Client: The target is restriction endonuclease type IV Mrr domain-containing protein: MNRSLPESQEHQDLVSMMVRHFEKEGYTAINADIPGMTKPAIIYGTNRNHVPDLTAMKSSTFIILEAETSDTILDDHTTSQWSLFADAARKAGGEFHVVVPKGSRSVAEQRAANLGISIDTIWTPK

The starting nanobody, numbered sequentially along its chain, is: QVQLVESGGGLVQVGGSLRLSCVVSGSIPPSSMMGWYRQAPGKRREMVADIIYTGFTFYAGSVKGRFTISRDNAKKTSYLQMNNVKPEDTGVYYCRLTQHQAYWGQGTQVTVSS

Computed backbone of the complex, before any changes:
């Protein structure tokens, strides 16, 4: 069964922050799983399908971005999402990004290393 | 400044095939995404397929394996090949071009009959 994680306000704030940042920096085709925006396309996996929090284009490069709160970085659901999205980004010739709260960068880096996943960019709030 | 014109809609029998085209007037930079959406009576407009400049594609689950989106960047055209159509594929099909904002065509009617 494929199920979206319940979105906390903190999670939605991280996604919204990245939308505004990407708009400011000239990214295009921005889709986000937040109220008032077009949802990103579902990504099909072998076991589970997931909808990214945000997708965009930077020039010709496709970006898949996930937001995680400090308490969700280590969840099994996050494992499934990151594995699927990193693979999809590679197949599209694009990039997989993650945004996490200030102070959570090293936990996200460790999680990616444990999973054997490359994250092209980890974003944090200022 | 950007206009999208869909064509190829019409009546098609269940199990049949139909090819939709969308021609874009104006510039299509590599940062753009092209797509097809559809709307059945009384329902919200839903994504059918998206394609990025390099040719990588995305599909709604209901059409995956039956529909194929493609693009010809030189002709500024996207195509939606609809195979093995079902009654639930009936609706108005809209071409979409997305860059800094989304541009929509006026739509083309597809009606699947038995």
């Amino acid at each position: 069964m494929n199920r979206s994680l319940p979105e906390s306000q903190e999670h939605q704030d991280l996604v919204s922050m990245m939308v505004r940042h990407f708009e400011k920096e000239g990214y295009t085709a921005i889709n986000a799983d937040i109220p008032g925006m077009t949802k990103p396309a579902i990504i099909y996996g072998t076991n589970r399908n997931h909808v990214p929090d945000l997708t965009a284009m930077k020039s010709s490069t496709f970006i898949i971005l996930e937001a995680e709160t400090s308490d969700t970085i280590l969840d099994d659901h996050t494992t499934s999402q990151w594995s699927l999205f990193a693979d999809a980004a590679r197949k599209a010739g694009g990039e997989f990004h993650v945004v996490v709260p200030k102070g959570s960068r090293s936990v996200a880096e460790q999680r990616a290393a444990n999973l054997g996943i490359s994250i092209d960019t980890i974003w944090t709030p200022k | 400044q950007v206009q999208l014109v869909e064509s190829g809609g019409g009546l098609v029998q269940v199990g049949g095939s139909l090819r939709l085209s969308c021609v874009v007037s104006g510039s299509i930079p590599p940062s753009s995404m092209m797509g097809w959406y559809r709307q059945a009576p009384g329902k919200r407009r839903e994504m059918v397929a998206d394609i990025i400049y390099t040719g990588f594609t995305f599909y709604a689950g209901s059409v995956k394996g039956r529909f194929t989106i493609s693009r010809d960047n030189a002709k500024k055209t996207s195509y939606l090949q609809m195979n093995n159509v079902k009654p639930e594929d009936t609706g108005v099909y809209y071409c979409r071009l997305t860059q800094h904002q989304a541009y929509w065509g006026q739509g083309t009617q597809v009606t699947v009959s038995s």

Consultant: Every structure and binding effect here is a computed estimate, plausible but not measured.

Client: What does F56->W/Q99->Y do to the nanobody?

Consultant: Predicted affinity falls. In CDR2, W56 lies against target K91 and A92, as the phenylalanine does. In CDR3, Y99 keeps the contact with target T28 and the backbone hydrogen bond to target A29. Binder S31 gains a hydrogen bond to T28, while binder M33 trades target F62 for A29. The larger rings may unsettle the fit, but neither can be singled out.

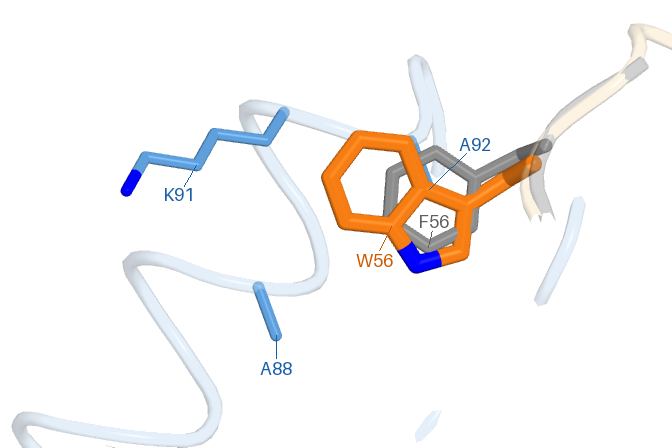
F56->W beside target A88, K91 and A92, with the old side chain gray, the new one orange and target residues blue. Each close-up shows one of several predicted models, with close polar atoms joined by dashes; a bond that most other predictions lack is treated as absent in the text.

Client: What about Y53->H, in CDR2?

Consultant: Predicted affinity falls sharply, and the mutant has no reliable binding pose. Binder Y53 makes no consistent contact with the target, so the contacts don't explain this. The tyrosine may help shape its loop.

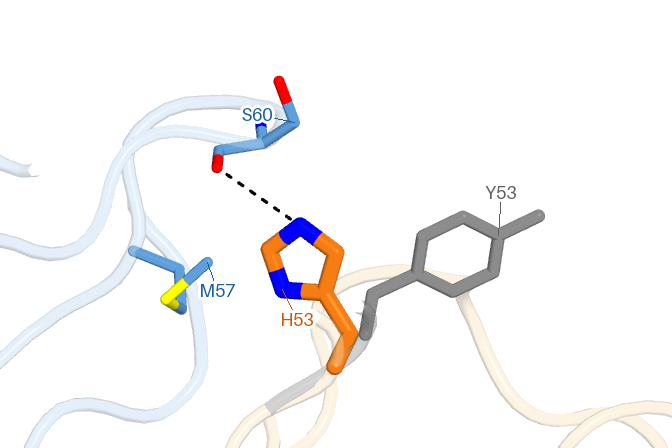
Y53->H with target M57 and S60.

Client: And P30->Q, in CDR1?

Consultant: Predicted affinity is essentially unchanged. The proline only grazes target M57, S59 and S60, while glutamine rests against S60. A flexible polar side chain seems acceptable beside these serines but brings no advantage, so the starting design remains the parent.

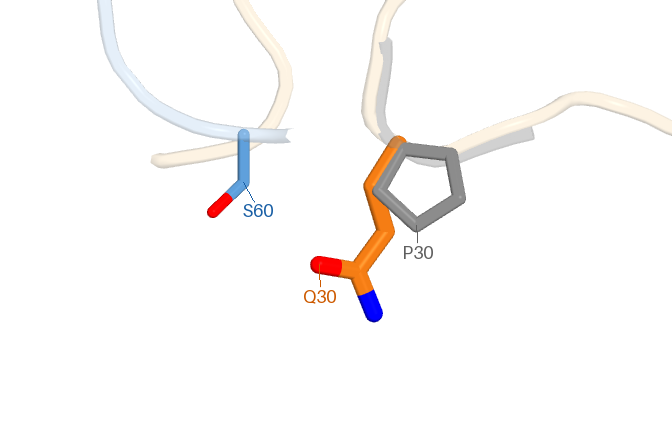
P30->Q beside target S60.

Client: How does P30->L/F58->W fare?

Consultant: There is a large fall in predicted affinity, with no convincing placement on the target. In the parent, F58 of CDR2 covers a hydrophobic patch formed by target A41, I43 and F62. Tryptophan may be too big for it, or leucine may sit poorly by the target's serines. The pair leaves that open.

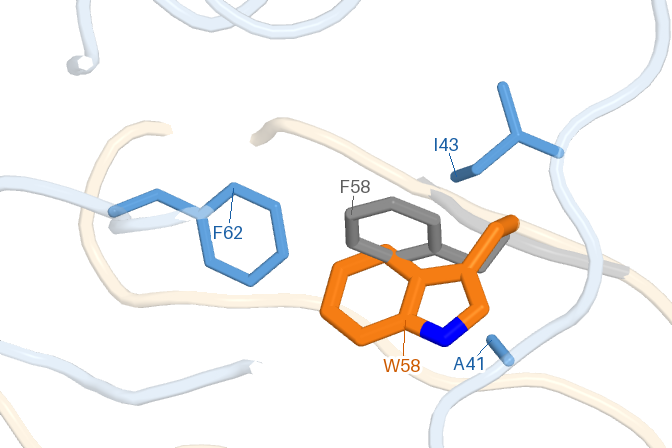
F58->W near target A41, I43 and F62, with the mutant laid onto the parent's pose.

Client: What happens with S31->Y, in CDR1?

Consultant: Predicted affinity falls steeply, and the binding pose becomes uncertain. The parent's S31 nestles against target T28 and S59 and makes a backbone hydrogen bond to T28. Such a close approach probably leaves no room for an aromatic ring.

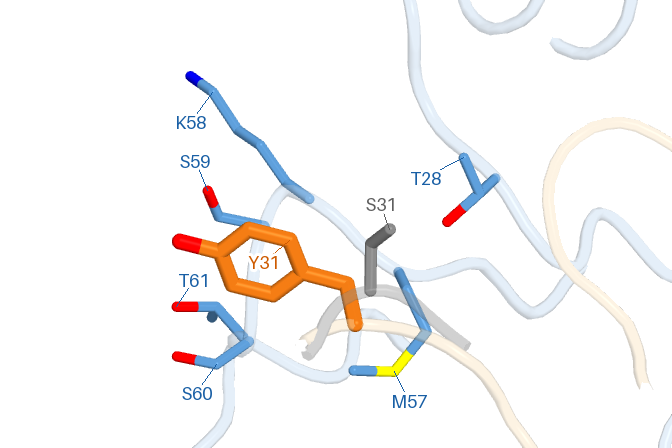
S31->Y among target T28 and M57 through T61, with the mutant superimposed on the parent's pose.

Client: And H100->G, in CDR3?

Consultant: Predicted affinity falls a long way, and no dependable complex emerges. The histidine lies against target G26 and T28. Glycine removes that contact surface and makes the backbone more flexible, either of which could loosen CDR3's hold on this target loop.

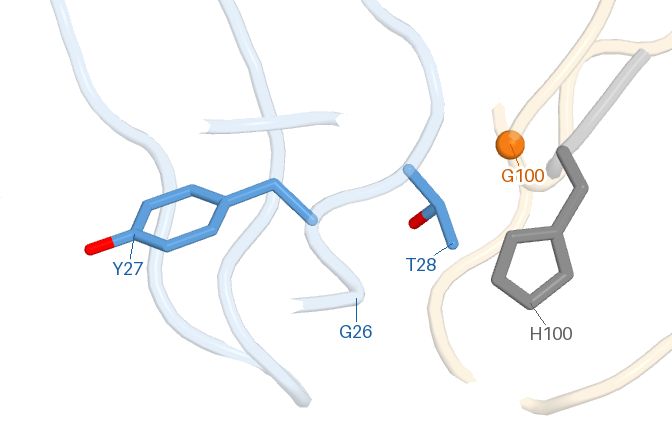
H100->G beside target G26, Y27 and T28.

Client: What comes of D50->L/F58->P, both in CDR2?

Consultant: This mutant's predicted affinity falls heavily, and its position on the target is unresolved. Binder D50 has no persistent target contact, though replacing its charge could matter within the nanobody. Proline takes the ring of F58 off the hydrophobic patch and constrains the backbone. Either edit could be responsible.

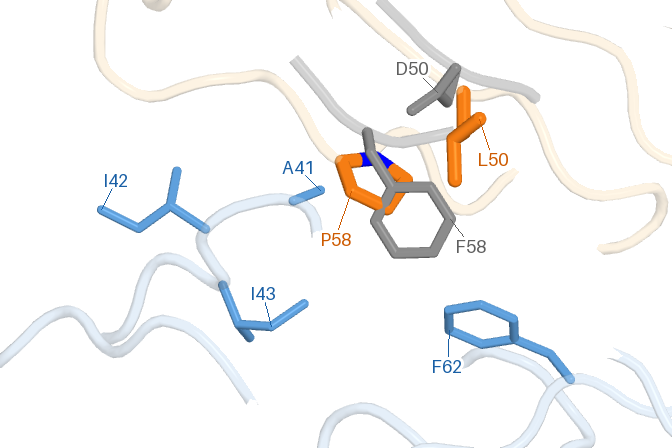
D50->L/F58->P with target A41, I42, I43 and F62.

Client: How about Q99->I?

Consultant: Predicted affinity rises, and this mutant becomes the parent. Like glutamine, isoleucine touches target T28 and keeps the backbone-to-backbone hydrogen bond with target A29, so the contacts alone don't explain the gain. Its compact, branched side chain may fit the threonine's methyl group better, or favor an extended backbone suited to that bond.

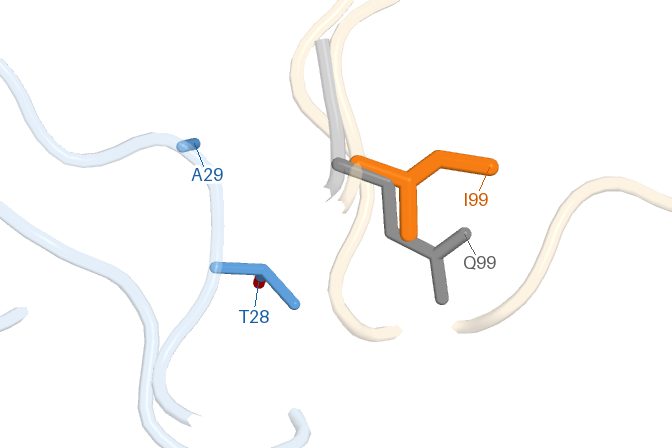
Q99->I beside target T28 and A29.

Client: With I99 in place, what does I52->F/F56->Y do?

Consultant: Predicted affinity falls markedly, leaving no trustworthy pose. In the parent, I52 of CDR2 fits against the hydrophobic side chains of target M57 and F62, and F56 meets target K91 and A92. Both edits add bulk to the same binder loop, and this mutant cannot separate their effects.

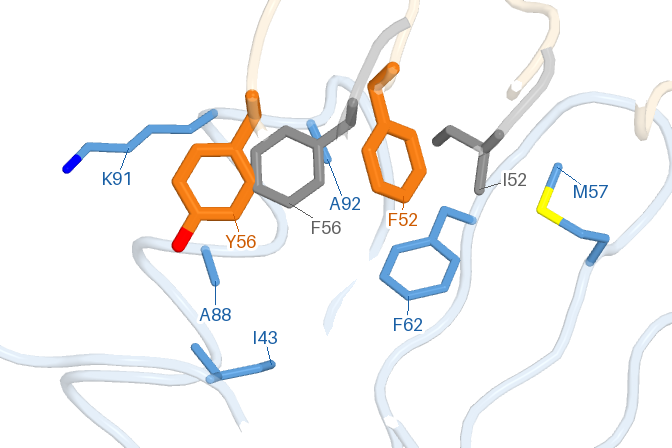
I52->F/F56->Y with target I43, M57, F62, A88, K91 and A92.

Client: And I99->Y?

Consultant: Predicted affinity falls far below the parent's. Tyrosine retains the contact with target T28 and the backbone bond to target A29. Binder S31 even adds a hydrogen bond to T28, and binder M33 reaches A29. Those additions don't account for a loss, and they show that extra contacts need not mean a better design.

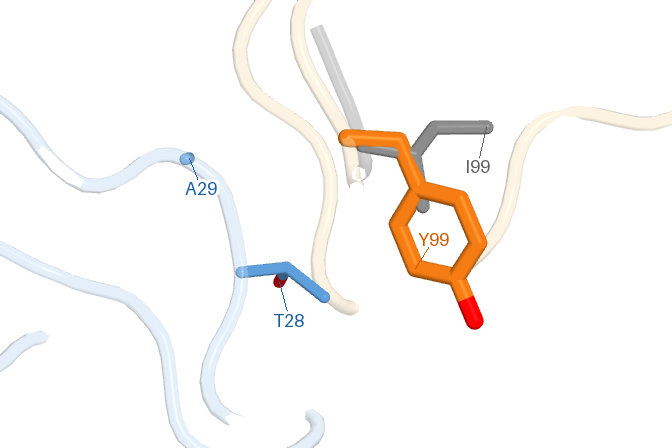
I99->Y beside target T28 and A29.

Client: What is the result for I52->Y/F58->A?

Consultant: A steep fall in predicted affinity, with no clear binding arrangement. Tyrosine brings a large ring and a hydroxyl to where isoleucine meets target M57 and F62, while alanine leaves little to cover target A41 and I43. Crowding at one position and a gap at the other are both plausible.

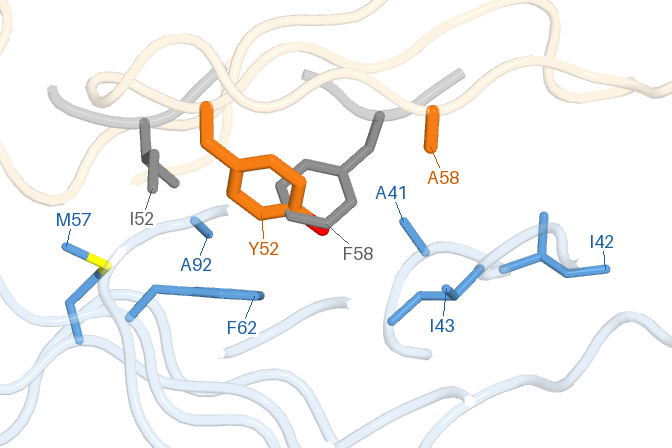
I52->Y/F58->A with target A41, I42, I43, M57, F62 and A92.

Client: What about F58->N alone?

Consultant: Predicted affinity falls drastically, and the nanobody finds no well-defined pose. A small polar amide replaces the ring lying on target A41, I43 and F62. Their side chains offer it no hydrogen-bond partners, which suggests binder position 58 needs hydrophobic character.

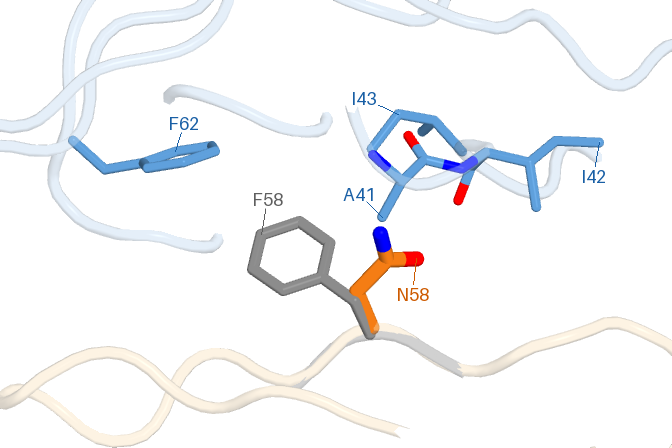
F58->N near target A41, I42, I43 and F62, with the mutant placed in the parent's pose.

Client: How does S31->R do?

Consultant: Predicted affinity falls sharply, without a credible pose. Arginine is long and charged where tyrosine is broad and aromatic, yet both fare poorly in place of serine. Their shared feature is size, so the space by target T28 and S59 probably admits only a small residue.

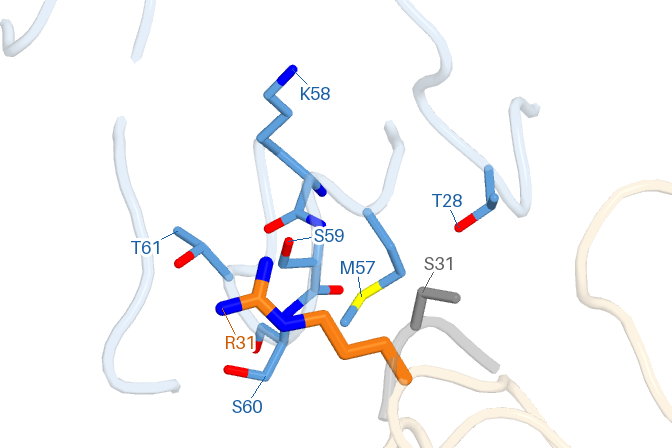
S31->R among target T28 and M57 through T61, with the mutant overlaid on the parent's pose.

Client: And I52->F by itself?

Consultant: On its own it makes predicted affinity fall greatly, and the pose is again unreliable. Phenylalanine is hydrophobic like isoleucine, so shape is the likelier problem against target M57 and F62. This edit could account for the earlier loss with I52->F/F56->Y, which therefore says little about tyrosine at binder position 56.

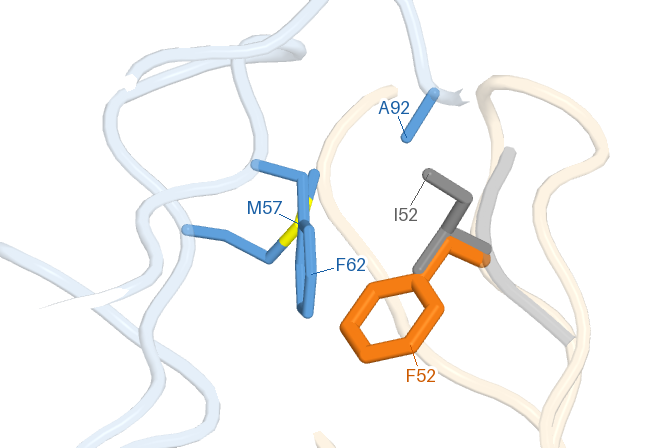
I52->F near target M57, F62 and A92, with the mutant laid onto the parent's pose.

Client: What does Y59->L/H100->S give?

Consultant: Predicted affinity falls by a wide margin. In CDR2, the parent's Y59 only brushes target I42 and Y44, whereas L59 makes a backbone hydrogen bond to Y44. Binder S31 also gains a bond to target T28. But S100 loses the histidine's contact with target G26 and scarcely reaches T28. Given the glycine result, I suspect the missing histidine, though the leucine may contribute.

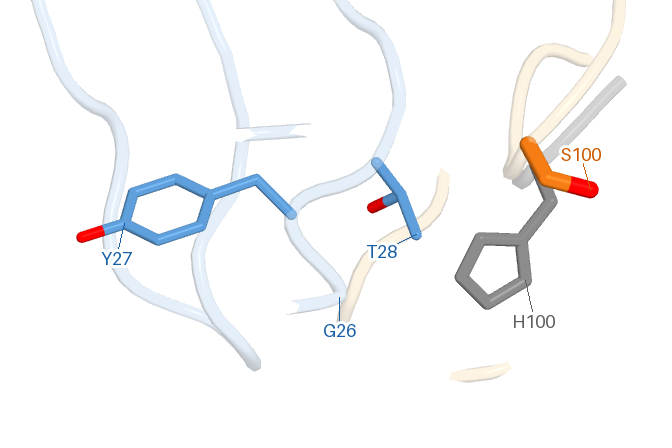
H100->S beside target G26, Y27 and T28.

Client: And P30->W?

Consultant: Here predicted affinity falls severely, and no pose can be trusted. The proline in this parent rests on target S60. Since glutamine is tolerated, the position does not seem to require proline. More likely, tryptophan's rigid double ring is too bulky beside that target loop.

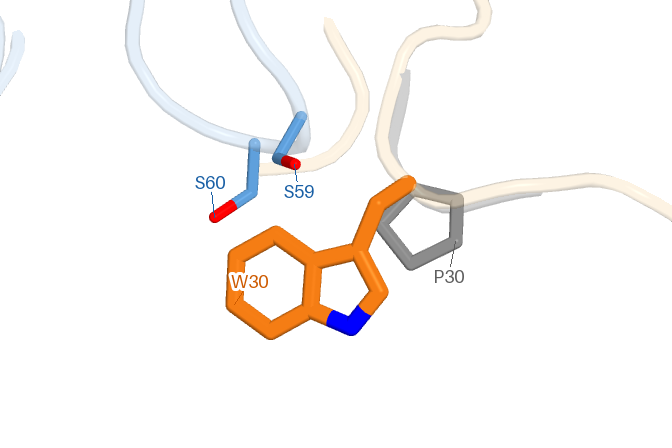
P30->W near target S59 and S60, with the mutant set in the parent's pose.

Client: What happens with F56->Y/F58->L?

Consultant: Predicted affinity rises, and both edits join I99 in the new parent. Y56 stays against target K91 and A92 and also reaches target F62. L58 keeps target A41 but gives up I43 and F62. The smaller, still hydrophobic leucine may let the neighboring ring settle onto F62, although the gain belongs to the pair.

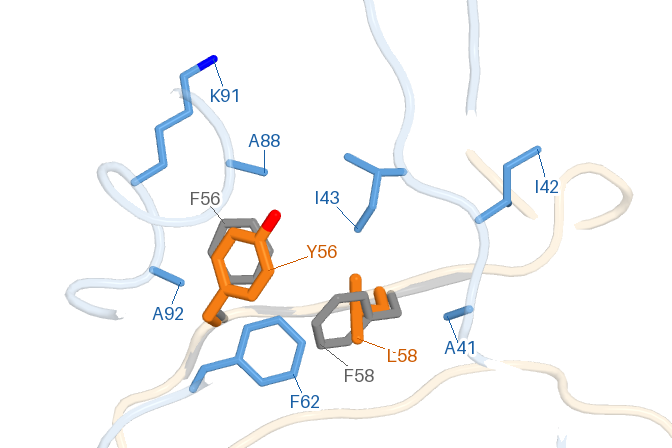
F56->Y/F58->L with target A41, I42, I43, F62, A88, K91 and A92.

Client: How does I99->Y fare on this parent?

Consultant: Predicted affinity falls, though less steeply than before. Tyrosine again preserves the contact with target T28 and the backbone bond to target A29, and binder M33 again picks up A29. The contacts give no clear cause, but losses on both parents suggest isoleucine's shape suits this spot better than a ring.

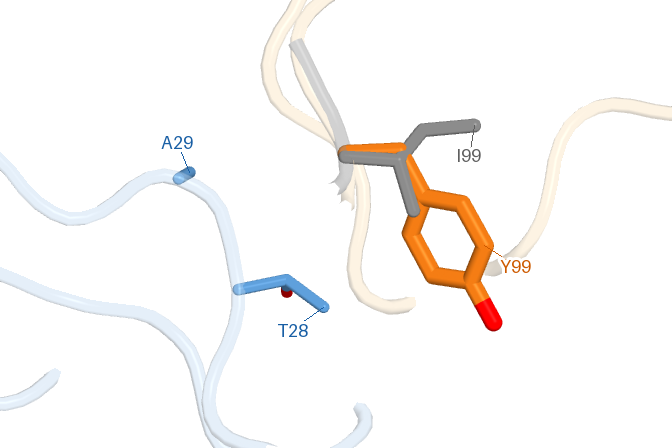
I99->Y next to target T28 and A29.

Client: And Y56->F/T98->S?

Consultant: Predicted affinity holds about level, so the parent stays. F56 touches target F62, K91 and A92 just as tyrosine does, and S98 in CDR3 keeps the threonine's contact with target A29. Binder M47 gains a contact with target A41, while binder P30 loses target S60. Unless the edits offset each other, neither the hydroxyl of Y56 nor the methyl of T98 matters much.

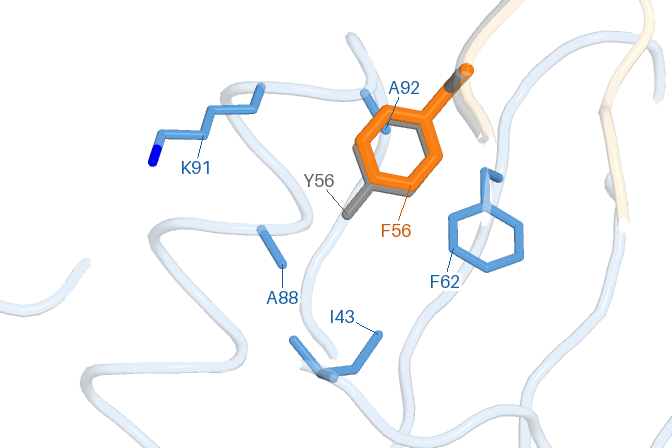
Y56->F with target I43, F62, A88, K91 and A92.

Client: Which design is best overall?

Consultant: The one carrying F56->Y/F58->L/Q99->I. Its predicted affinity is far above the starting design's, and its interface is modelled with confidence.

Its sequence is: QVQLVESGGGLVQVGGSLRLSCVVSGSIPPSSMMGWYRQAPGKRREMVADIIYTGYTLYAGSVKGRFTISRDNAKKTSYLQMNNVKPEDTGVYYCRLTIHQAYWGQGTQVTVSS

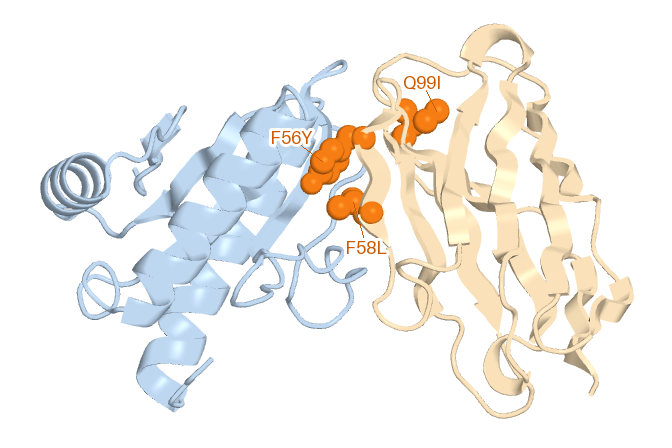
The whole final complex, with the target pale blue, the binder pale orange and the side chains that differ from the start as orange spheres.

Client: So what does this target want from a binder?

Consultant: The predictions favor a close fit on its hydrophobic patch and its loops. Binder M33, I52 and Y56 gather on target F62, with I52 also meeting target M57. They favor isoleucine at binder position 52 and a ring at 56, tyrosine or apparently phenylalanine, against target K91 and A92. Binder position 58 does best as leucine on target A41, in combination with Y56.

Along the target loop from G26 to A29, they favor a small serine at binder position 31, isoleucine at 99 with its backbone bond to A29, and histidine at 100. Threonine or serine seems to serve at 98, and proline or glutamine at 30, by target S60. Framework residues G61 and K64 hold target Y44 throughout the best design's modelled pose, through a backbone hydrogen bond and a packing contact respectively, though neither is varied here.

The predictions argue against large side chains at binder position 31, aromatic rings at 52, tyrosine at 99, tryptophan at 30, a polar amide at 58 and shrinking H100. They also favor keeping binder Y53, despite its lack of steady contact with the target.